The target is 5-formyltetrahydrofolate cyclo-ligase.

Target sequence: MPAVERRRLARRIGAALDKLLADVAGLVIAAYWPIRGEPDLRPWLESVRARGAHCALPVVVAANAPLEFRSWRPGDRLARGVWNIPVPADGPPVAPQVLIVPVVGFDAGGHRLGYGGGFYDRTLAAATPRPFAIGVGASVAALSSIDPQPHDVPMDAIVTEHGATDFRRRRPTADPTFSMGRKNP

Starting binder sequence: MTEEEIREMVRRARKGELSYEEFIDLLESAGDLAMTSPEIKPLFEEAIILFRDYPRRYGPQPDDDNDRI

The two are predicted to dock like this:
Amino acid sequence: MPAVERRRLARRIGAALDKLLADVAGLVIAAYWPIRGEPDLRPWLESVRARGAHCALPVVVAANAPLEFRSWRPGDRLARGVWNIPVPADGPPVAPQVLIVPVVGFDAGGHRLGYGGGFYDRTLAAATPRPFAIGVGASVAALSSIDPQPHDVPMDAIVTEHGATDFRRRRPTADPTFSMGRKNP
Amino acid sequence: MTEEEIREMVRRARKGELSYEEFIDLLESAGDLAMTSPEIKPLFEEAIILFRDYPRRYGPQPDDDNDRI
Repeated sequence: MPAVERRRLARRIGAALDKLLADVAGLVIAAYWPIRGEPDLRPWLESVRARGAHCALPVVVAANAPLEFRSWRPGDRLARGVWNIPVPADGPPVAPQVLIVPVVGFDAGGHRLGYGGGFYDRTLAAATPRPFAIGVGASVAALSSIDPQPHDVPMDAIVTEHGATDFRRRRPTADPTFSMGRKNP
Repeated sequence: MTEEEIREMVRRARKGELSYEEFIDLLESAGDLAMTSPEIKPLFEEAIILFRDYPRRYGPQPDDDNDRI
């Protein structure tokens, strides 16, 4: 995808995230460093930081382990992490309240297909309290069925350039700003 | 990438013959074409499903040496 089209897609996803999340002040929001084909949400992270959010990026710390998240602001020094994915060089570890998960594909039930390794599934399974997990991707990546595995953790919402779908029917309340029915219209 | 090229890359993906970078190129191209060509959506869906097992079978190898740091 050309950089211009990726930026346009990412702007629409950012707008949908703003509608879904409403008030981000004081939240720890973890996203991802975009690799080829993923929406680049770094401008959106800059905007939520300007609105009082604390941003973080994921770090692979060991095979078969949950991700660690390190505090990061756009412009902060990066280092090369596992598989040469950029990670914050100096950011302290933080526990996200909102976790933005890149998806390769997703289905109508909120199940996602990622880049492999199971890191987000392990992260969500181990987290207490569980963060609000938002899968992001292009609307064209909607699948009729993803054939989810028994240990796959479904997303709490899926956001595309066309808007958000919120699946929070079964989630325990982890943070009042993300509880069922507490978002602004 | 043309529809014919996408079909050939999906055939190669089924056989495990794509590099990780080639697979990302396939996903990007098929996804882009599927936005305007509904007949491509099944090929794109198949590519996504094939990709699910690809990193584990051949090991994850994200290519992010492209000066993202």

Every structure and every effect on binding described here is computed by a predictive model rather than measured.

## Lys41 to Met

Mutating binder Lys41 to Met is predicted to weaken binding relative to the starting design, which serves as the parent. Lys41, in helix 3, rests against target Val140 and hydrogen bonds to the backbone of target Ala142. The model cannot place the mutant reliably on the target. Methionine retains a long, flexible side chain but has no amino group, so the missing hydrogen bond is a plausible cause. The mutation is not kept.

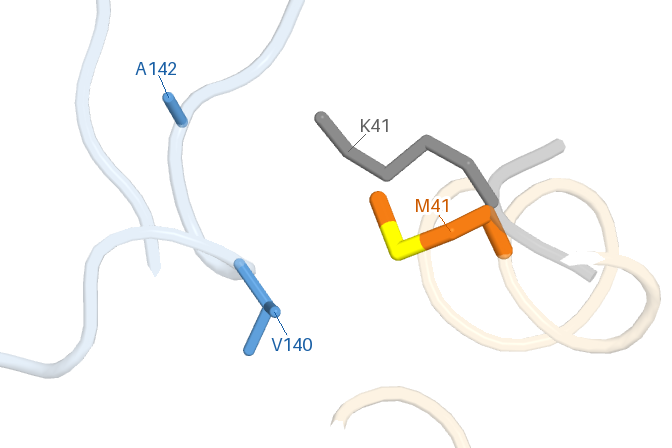
Binder Lys41 to Met, with the old side chain in gray, the new one in orange, and target Val140 and Ala142 in blue. In every panel, a dashed line is a polar contact in that particular model; the text goes by what most predictions agree on, which may be fewer bonds.

## Ile69 to Glu

Changing binder Ile69 to Glu leaves predicted binding about the same. Neither side chain makes a lasting contact with the target from this C-terminal position, which may explain why a charge is tolerated even though the binder shifts. The parent is retained.

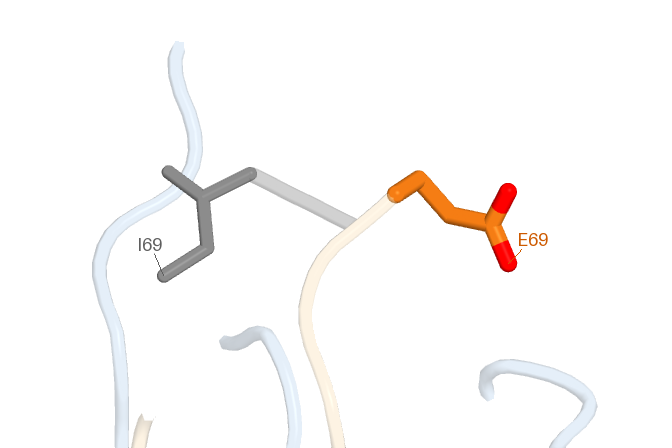
Binder Ile69 to Glu, with the old binder superimposed on the new pose.

## Leu27 to Pro

With Leu27 mutated to Pro, the binder is less likely to bind, by the model. Leu27 lies in helix 2 and only grazes target Val104, yet the mutant has no dependable bound arrangement. The cost is probably structural: proline lacks the backbone amide hydrogen that a helix needs, and a distorted helix 2 could displace neighboring interface residues. Leucine stays.

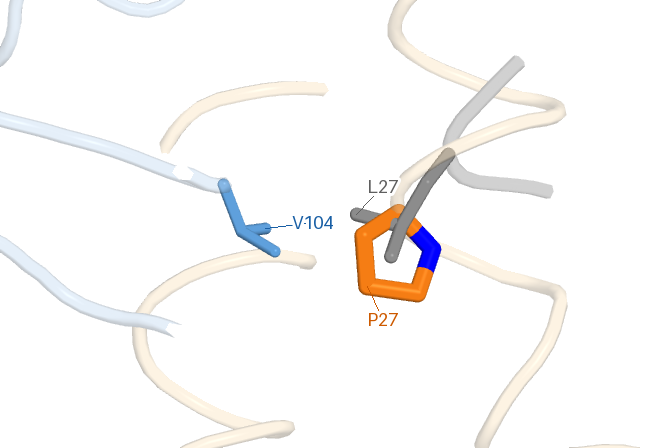
Binder Leu27 to Pro, beside target Val104.

## Phe44 to Tyr

The binder mutant Phe44 to Tyr comes out level with the parent in the prediction. Phe44, in helix 3, lies against target Val140 and Ala141, whereas tyrosine keeps only the Val140 contact in a shifted pose. The shared aromatic ring appears sufficient, and the added hydroxyl brings no evident benefit. The mutation is not carried forward.

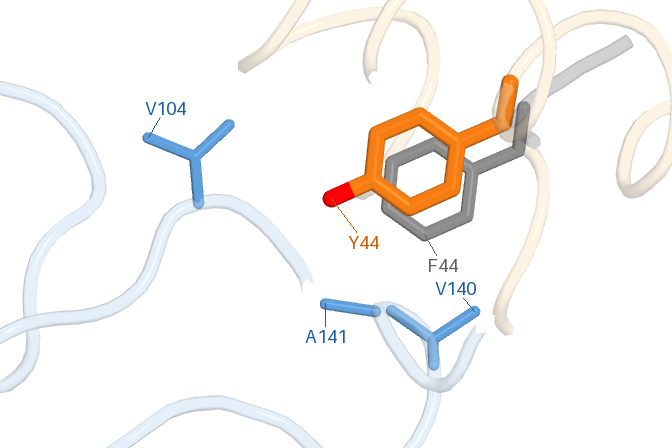
Binder Phe44 to Tyr, with target Val104, Val140 and Ala141.

## Ile69 to Met

Mutating binder Ile69 to Met has no appreciable effect on predicted binding. The pose changes, but methionine finds no stable partner on the target. Together with the glutamate mutant, this suggests that the terminal side chain matters little in this parent, which remains in place.

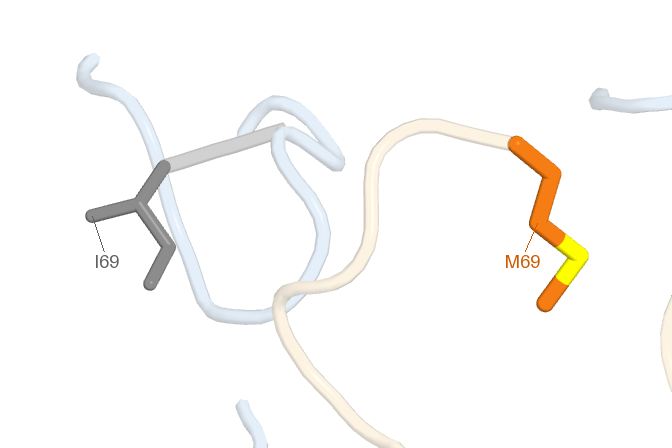
Binder Ile69 to Met, with the old binder overlaid on the new pose.

## Pro60 to Tyr

The binder carrying Pro60 to Tyr is about as likely to bind as the parent, by the model. Pro60, in the C-terminal loop, hydrogen bonds through its backbone to target Trp83. Tyrosine holds no persistent contact, and as the binder moves, its Ile48 also loses contact with target Val104. The contacts do not explain why these losses carry no clear cost. Proline is retained.

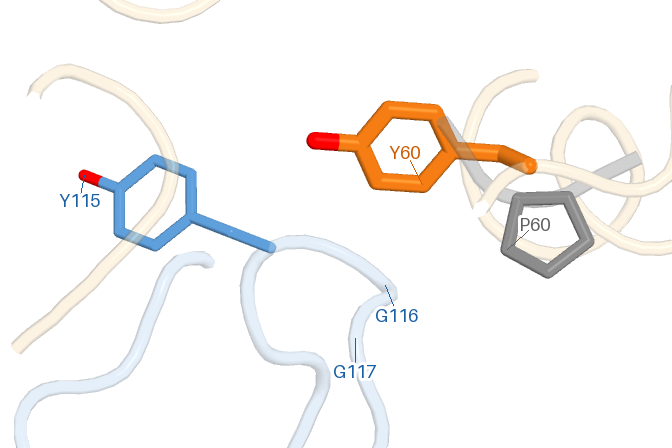
Binder Pro60 to Tyr near target Tyr115, Gly116 and Gly117, with the old binder laid onto the new pose.

## Pro60 to Ile

Changing binder Pro60 to Ile is predicted neither to strengthen nor to weaken binding. The hydrogen bond to target Trp83 again disappears, while the repositioned binder brings its Met35 against target Leu9. Since both replacements give up that bond without a clear penalty, it seems to contribute little. The parent is unchanged.

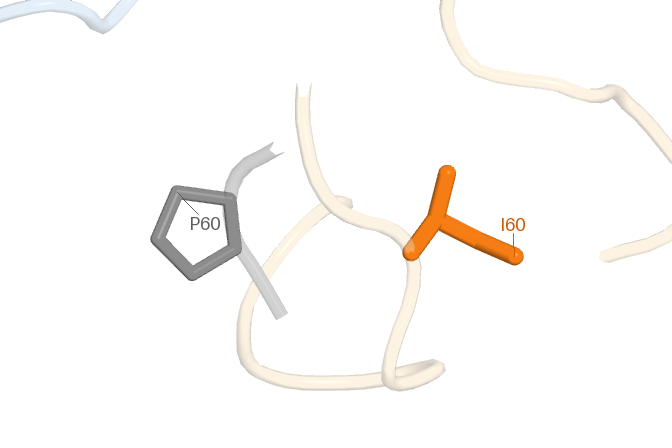
Binder Pro60 to Ile, with the old binder superimposed on the new pose.

## Arg52 to Phe

The binder mutant Arg52 to Phe comes out far behind in the prediction. From helix 3, Arg52 packs against target Leu113 and hydrogen bonds to the backbone of target Asp147. With phenylalanine, the model finds no convincing way to seat the binder. The site appears to suit arginine's combination of a nonpolar stem and a hydrogen-bonding tip, which a rigid ring without donors cannot reproduce. The mutation is discarded.

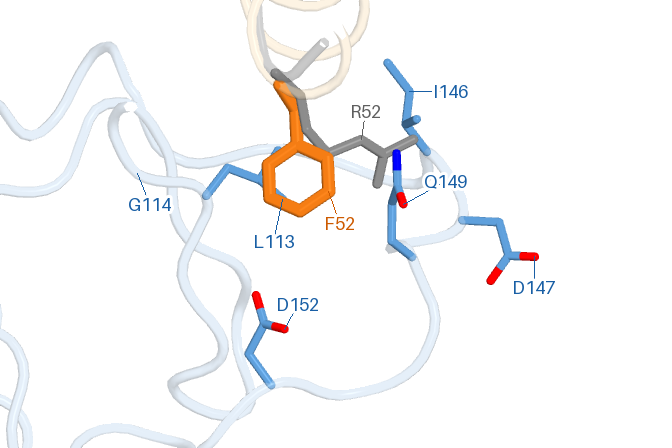
Binder Arg52 to Phe, among target residues including Leu113, Ile146, Asp147 and Gln149.

## Asp64 to Met

Mutating binder Asp64 to Met leaves the predicted likelihood of binding much as it was. This loop aspartate only brushes target Trp83, and methionine makes no sustained contact in the altered pose. There seems to be little interaction to lose, and the parent stands.

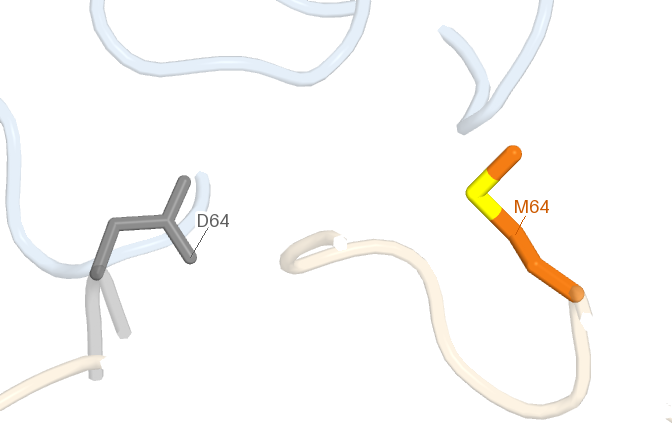
Binder Asp64 to Met, with the old binder overlaid on the new pose.

## Asn66 to Gly

With Asn66 mutated to Gly, the binder ties with the parent in the prediction. The pose moves, but neither residue engages the target consistently. Any flexibility that glycine adds to the loop appears unimportant, and the mutation is not adopted.

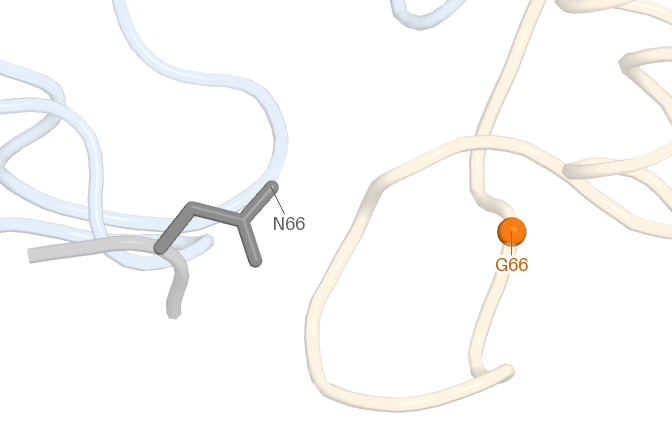
Binder Asn66 to Gly, with the old binder laid onto the new pose.

## Asp25 to Gln

Changing binder Asp25 to Gln makes little difference to predicted binding. Asp25, in helix 2, forms a salt bridge with target Arg36, which the neutral glutamine scarcely reaches. The binder also shifts, separating its Ile48 from target Val104. The salt bridge thus seems dispensable in this parent, perhaps because the cost of removing water from the charges offsets their attraction. Aspartate stays.

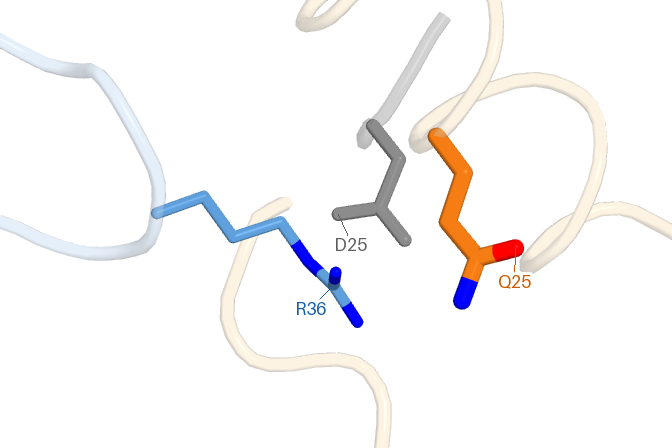
Binder Asp25 to Gln, beside target Arg36.

## Asp65 to Glu

The binder mutant Asp65 to Glu is about as likely to bind as the parent, by the model. The longer side chain keeps the negative charge and, like aspartate, makes no stable contact from the loop. In the shifted pose, binder Phe51 exchanges target Val104 for target Leu113, possibly an even trade of hydrophobic partners. The starting design remains the parent.

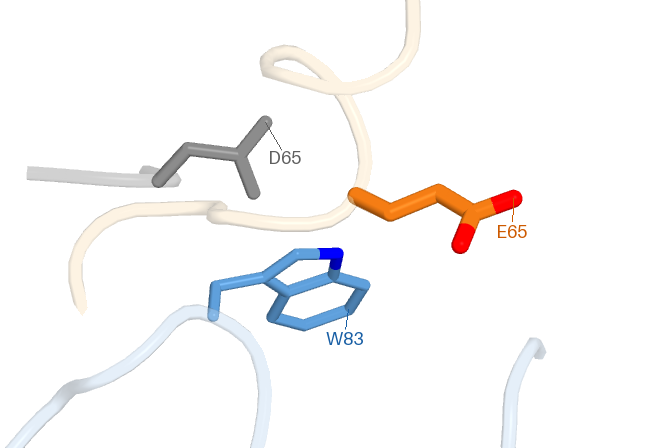
Binder Asp65 to Glu near target Trp83, with the old binder superimposed on the new pose.

## Glu45 to Gln

Mutating binder Glu45 to Gln is predicted to strengthen binding greatly. Glu45, in helix 3, packs against target Leu143 and hydrogen bonds to both the backbone and side chain of target Ser144. Glutamine preserves the packing but bonds instead to the backbone of target Val140 and Ala142. The two side chains are similar in size, but an amide can donate hydrogen bonds to backbone carbonyls, whereas a carboxylate cannot. This difference, along with the lower cost of burying a neutral group, probably underlies the gain.

The binder also settles into a new position. Its Asp32 meets target Pro2, its Ala34 meets target Val140, its Met35 moves from target Val140 to Glu5, and its Phe51 leaves target Val104. Some of the benefit may come from this rearrangement. The mutant becomes the parent.

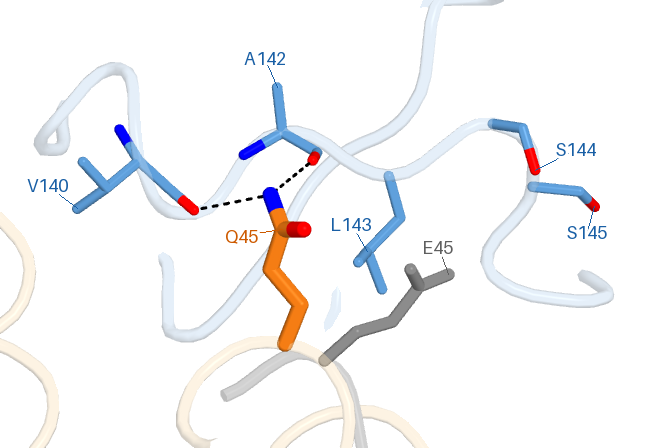
Binder Glu45 to Gln, with target Val140, Ala142, Leu143, Ser144 and Ser145.

## Tyr20 to Trp

The binder mutant Tyr20 to Trp comes out even with the Gln45 parent in the prediction. In that parent, Tyr20 of helix 2 hydrogen bonds to the backbone of target Tyr115. The bulkier tryptophan makes only glancing contact there, and binder Ile69 loses the contacts it has in this parent with target Pro58, Ile85 and Tyr120. The contacts alone do not account for the unchanged outcome. Tyrosine is retained.

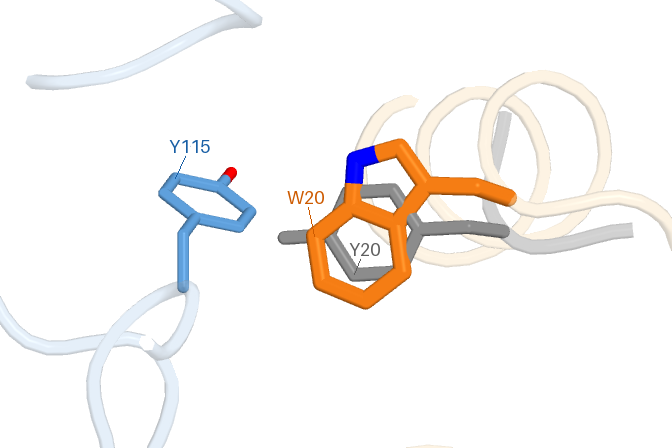
Binder Tyr20 to Trp, beside target Tyr115.

## Ile24 to Leu

With Ile24 mutated to Leu, the binder is more likely to bind, by the model. Both side chains reach from helix 2 to target Arg36 and Tyr115, so no new partner explains the gain. Leucine branches farther from the backbone and generally favors helices more than isoleucine does, so it may fit more comfortably or steady the helix. Leu24 joins Gln45 in the parent.

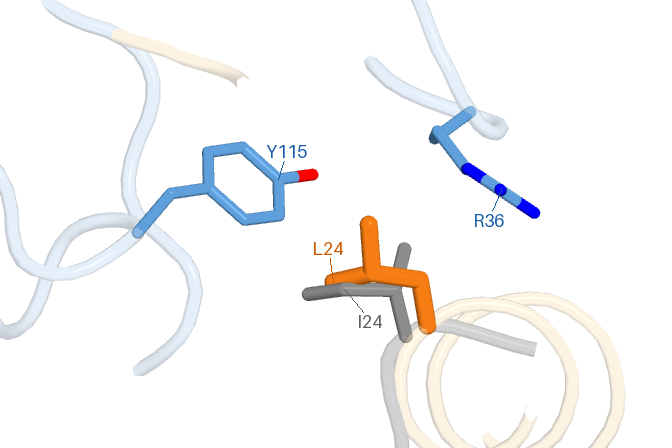
Binder Ile24 to Leu, with target Arg36 and Tyr115.

## Pro55 to Leu

The binder mutant Pro55 to Leu comes out ahead in the prediction. Pro55, in helix 3, has no consistent contact with the target, whereas leucine packs against target Tyr115 and Gly116. The adjacent binder Arg56 gains a salt bridge with target Asp147, a hydrogen bond to that residue's backbone and packing against target Gln149, while binder Ile69 parts from target Tyr120. Leucine probably helps both by supplying hydrophobic surface and by allowing a more regular helix that positions Arg56, although this mutant cannot separate the two effects. The mutation is carried forward.

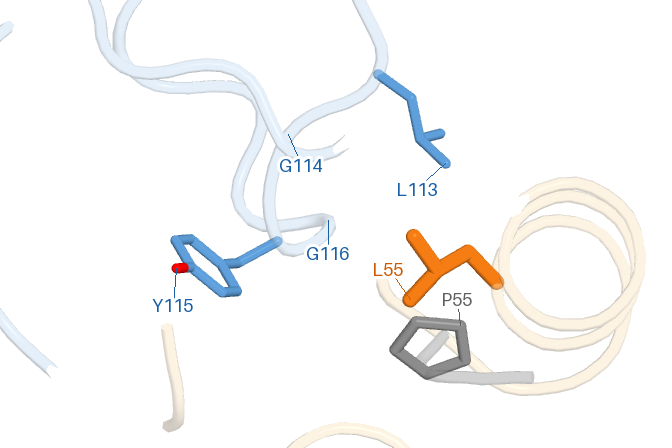
Binder Pro55 to Leu, with target Leu113, Gly114, Tyr115 and Gly116.

## Arg68 to Ala

Changing binder Arg68 to Ala leaves predicted binding essentially unaltered. In the parent, this loop arginine makes only marginal contact with target Trp83, and alanine has no steady partner. Neither its length nor its charge appears necessary, and the parent is kept.

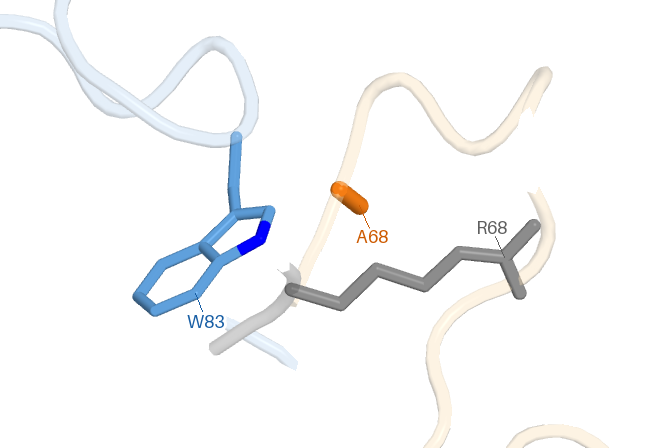
Binder Arg68 to Ala near target Trp83, with the old binder overlaid on the new pose.

## The resulting design

The best design combines Glu45 to Gln, Ile24 to Leu and Pro55 to Leu. By the model, it is far more likely to bind than the starting design, and its interface is predicted with confidence.

Final binder sequence: MTEEEIREMVRRARKGELSYEEFLDLLESAGDLAMTSPEIKPLFQEAIILFRDYLRRYGPQPDDDNDRI

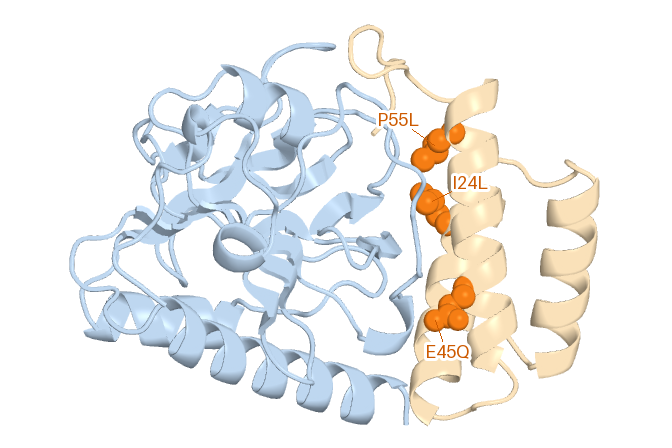
The whole final complex, with the target in pale blue, the binder in pale orange and the side chains that differ from the start as orange spheres.

## What the predictions favor

The predictions favor a binder whose helix 3 combines hydrophobic packing with hydrogen bonds to the target's backbone. Binder Phe44, Ile48, Ile49, Phe51 and Leu55 cover a surface that includes target Val104, Tyr115, Val140, Ala141 and Leu143. Tyrosine is tolerated at position 44, while the roles of positions 48, 49 and 51 are inferred from contacts alone. Alongside this patch, the model prefers side chains that can donate hydrogen bonds: glutamine at binder position 45, facing the backbone of target Val140 and Ala142, and arginine at position 52, reaching the target loop around Ile146 and Asp147, which binder Arg56 also engages. Lysine is preferred to methionine at position 41 in the starting design, although only its packing against target Val140 persists in the final one.

On binder helix 2, leucine is favored over isoleucine at position 24, against target Arg36 and Tyr115. The acidic binder residues Glu21, Asp25, Glu28 and Asp32 complement target Arg6 and Arg36, though the charge at position 25 is dispensable in the starting design. The C-terminal loop touches the target in the final model, but none of the mutations tried there appreciably changes predicted binding.

The predictions argue against proline at helical positions 27 and 55, glutamate at position 45, and exchanging Lys41 or Arg52 for the nonpolar side chains tested.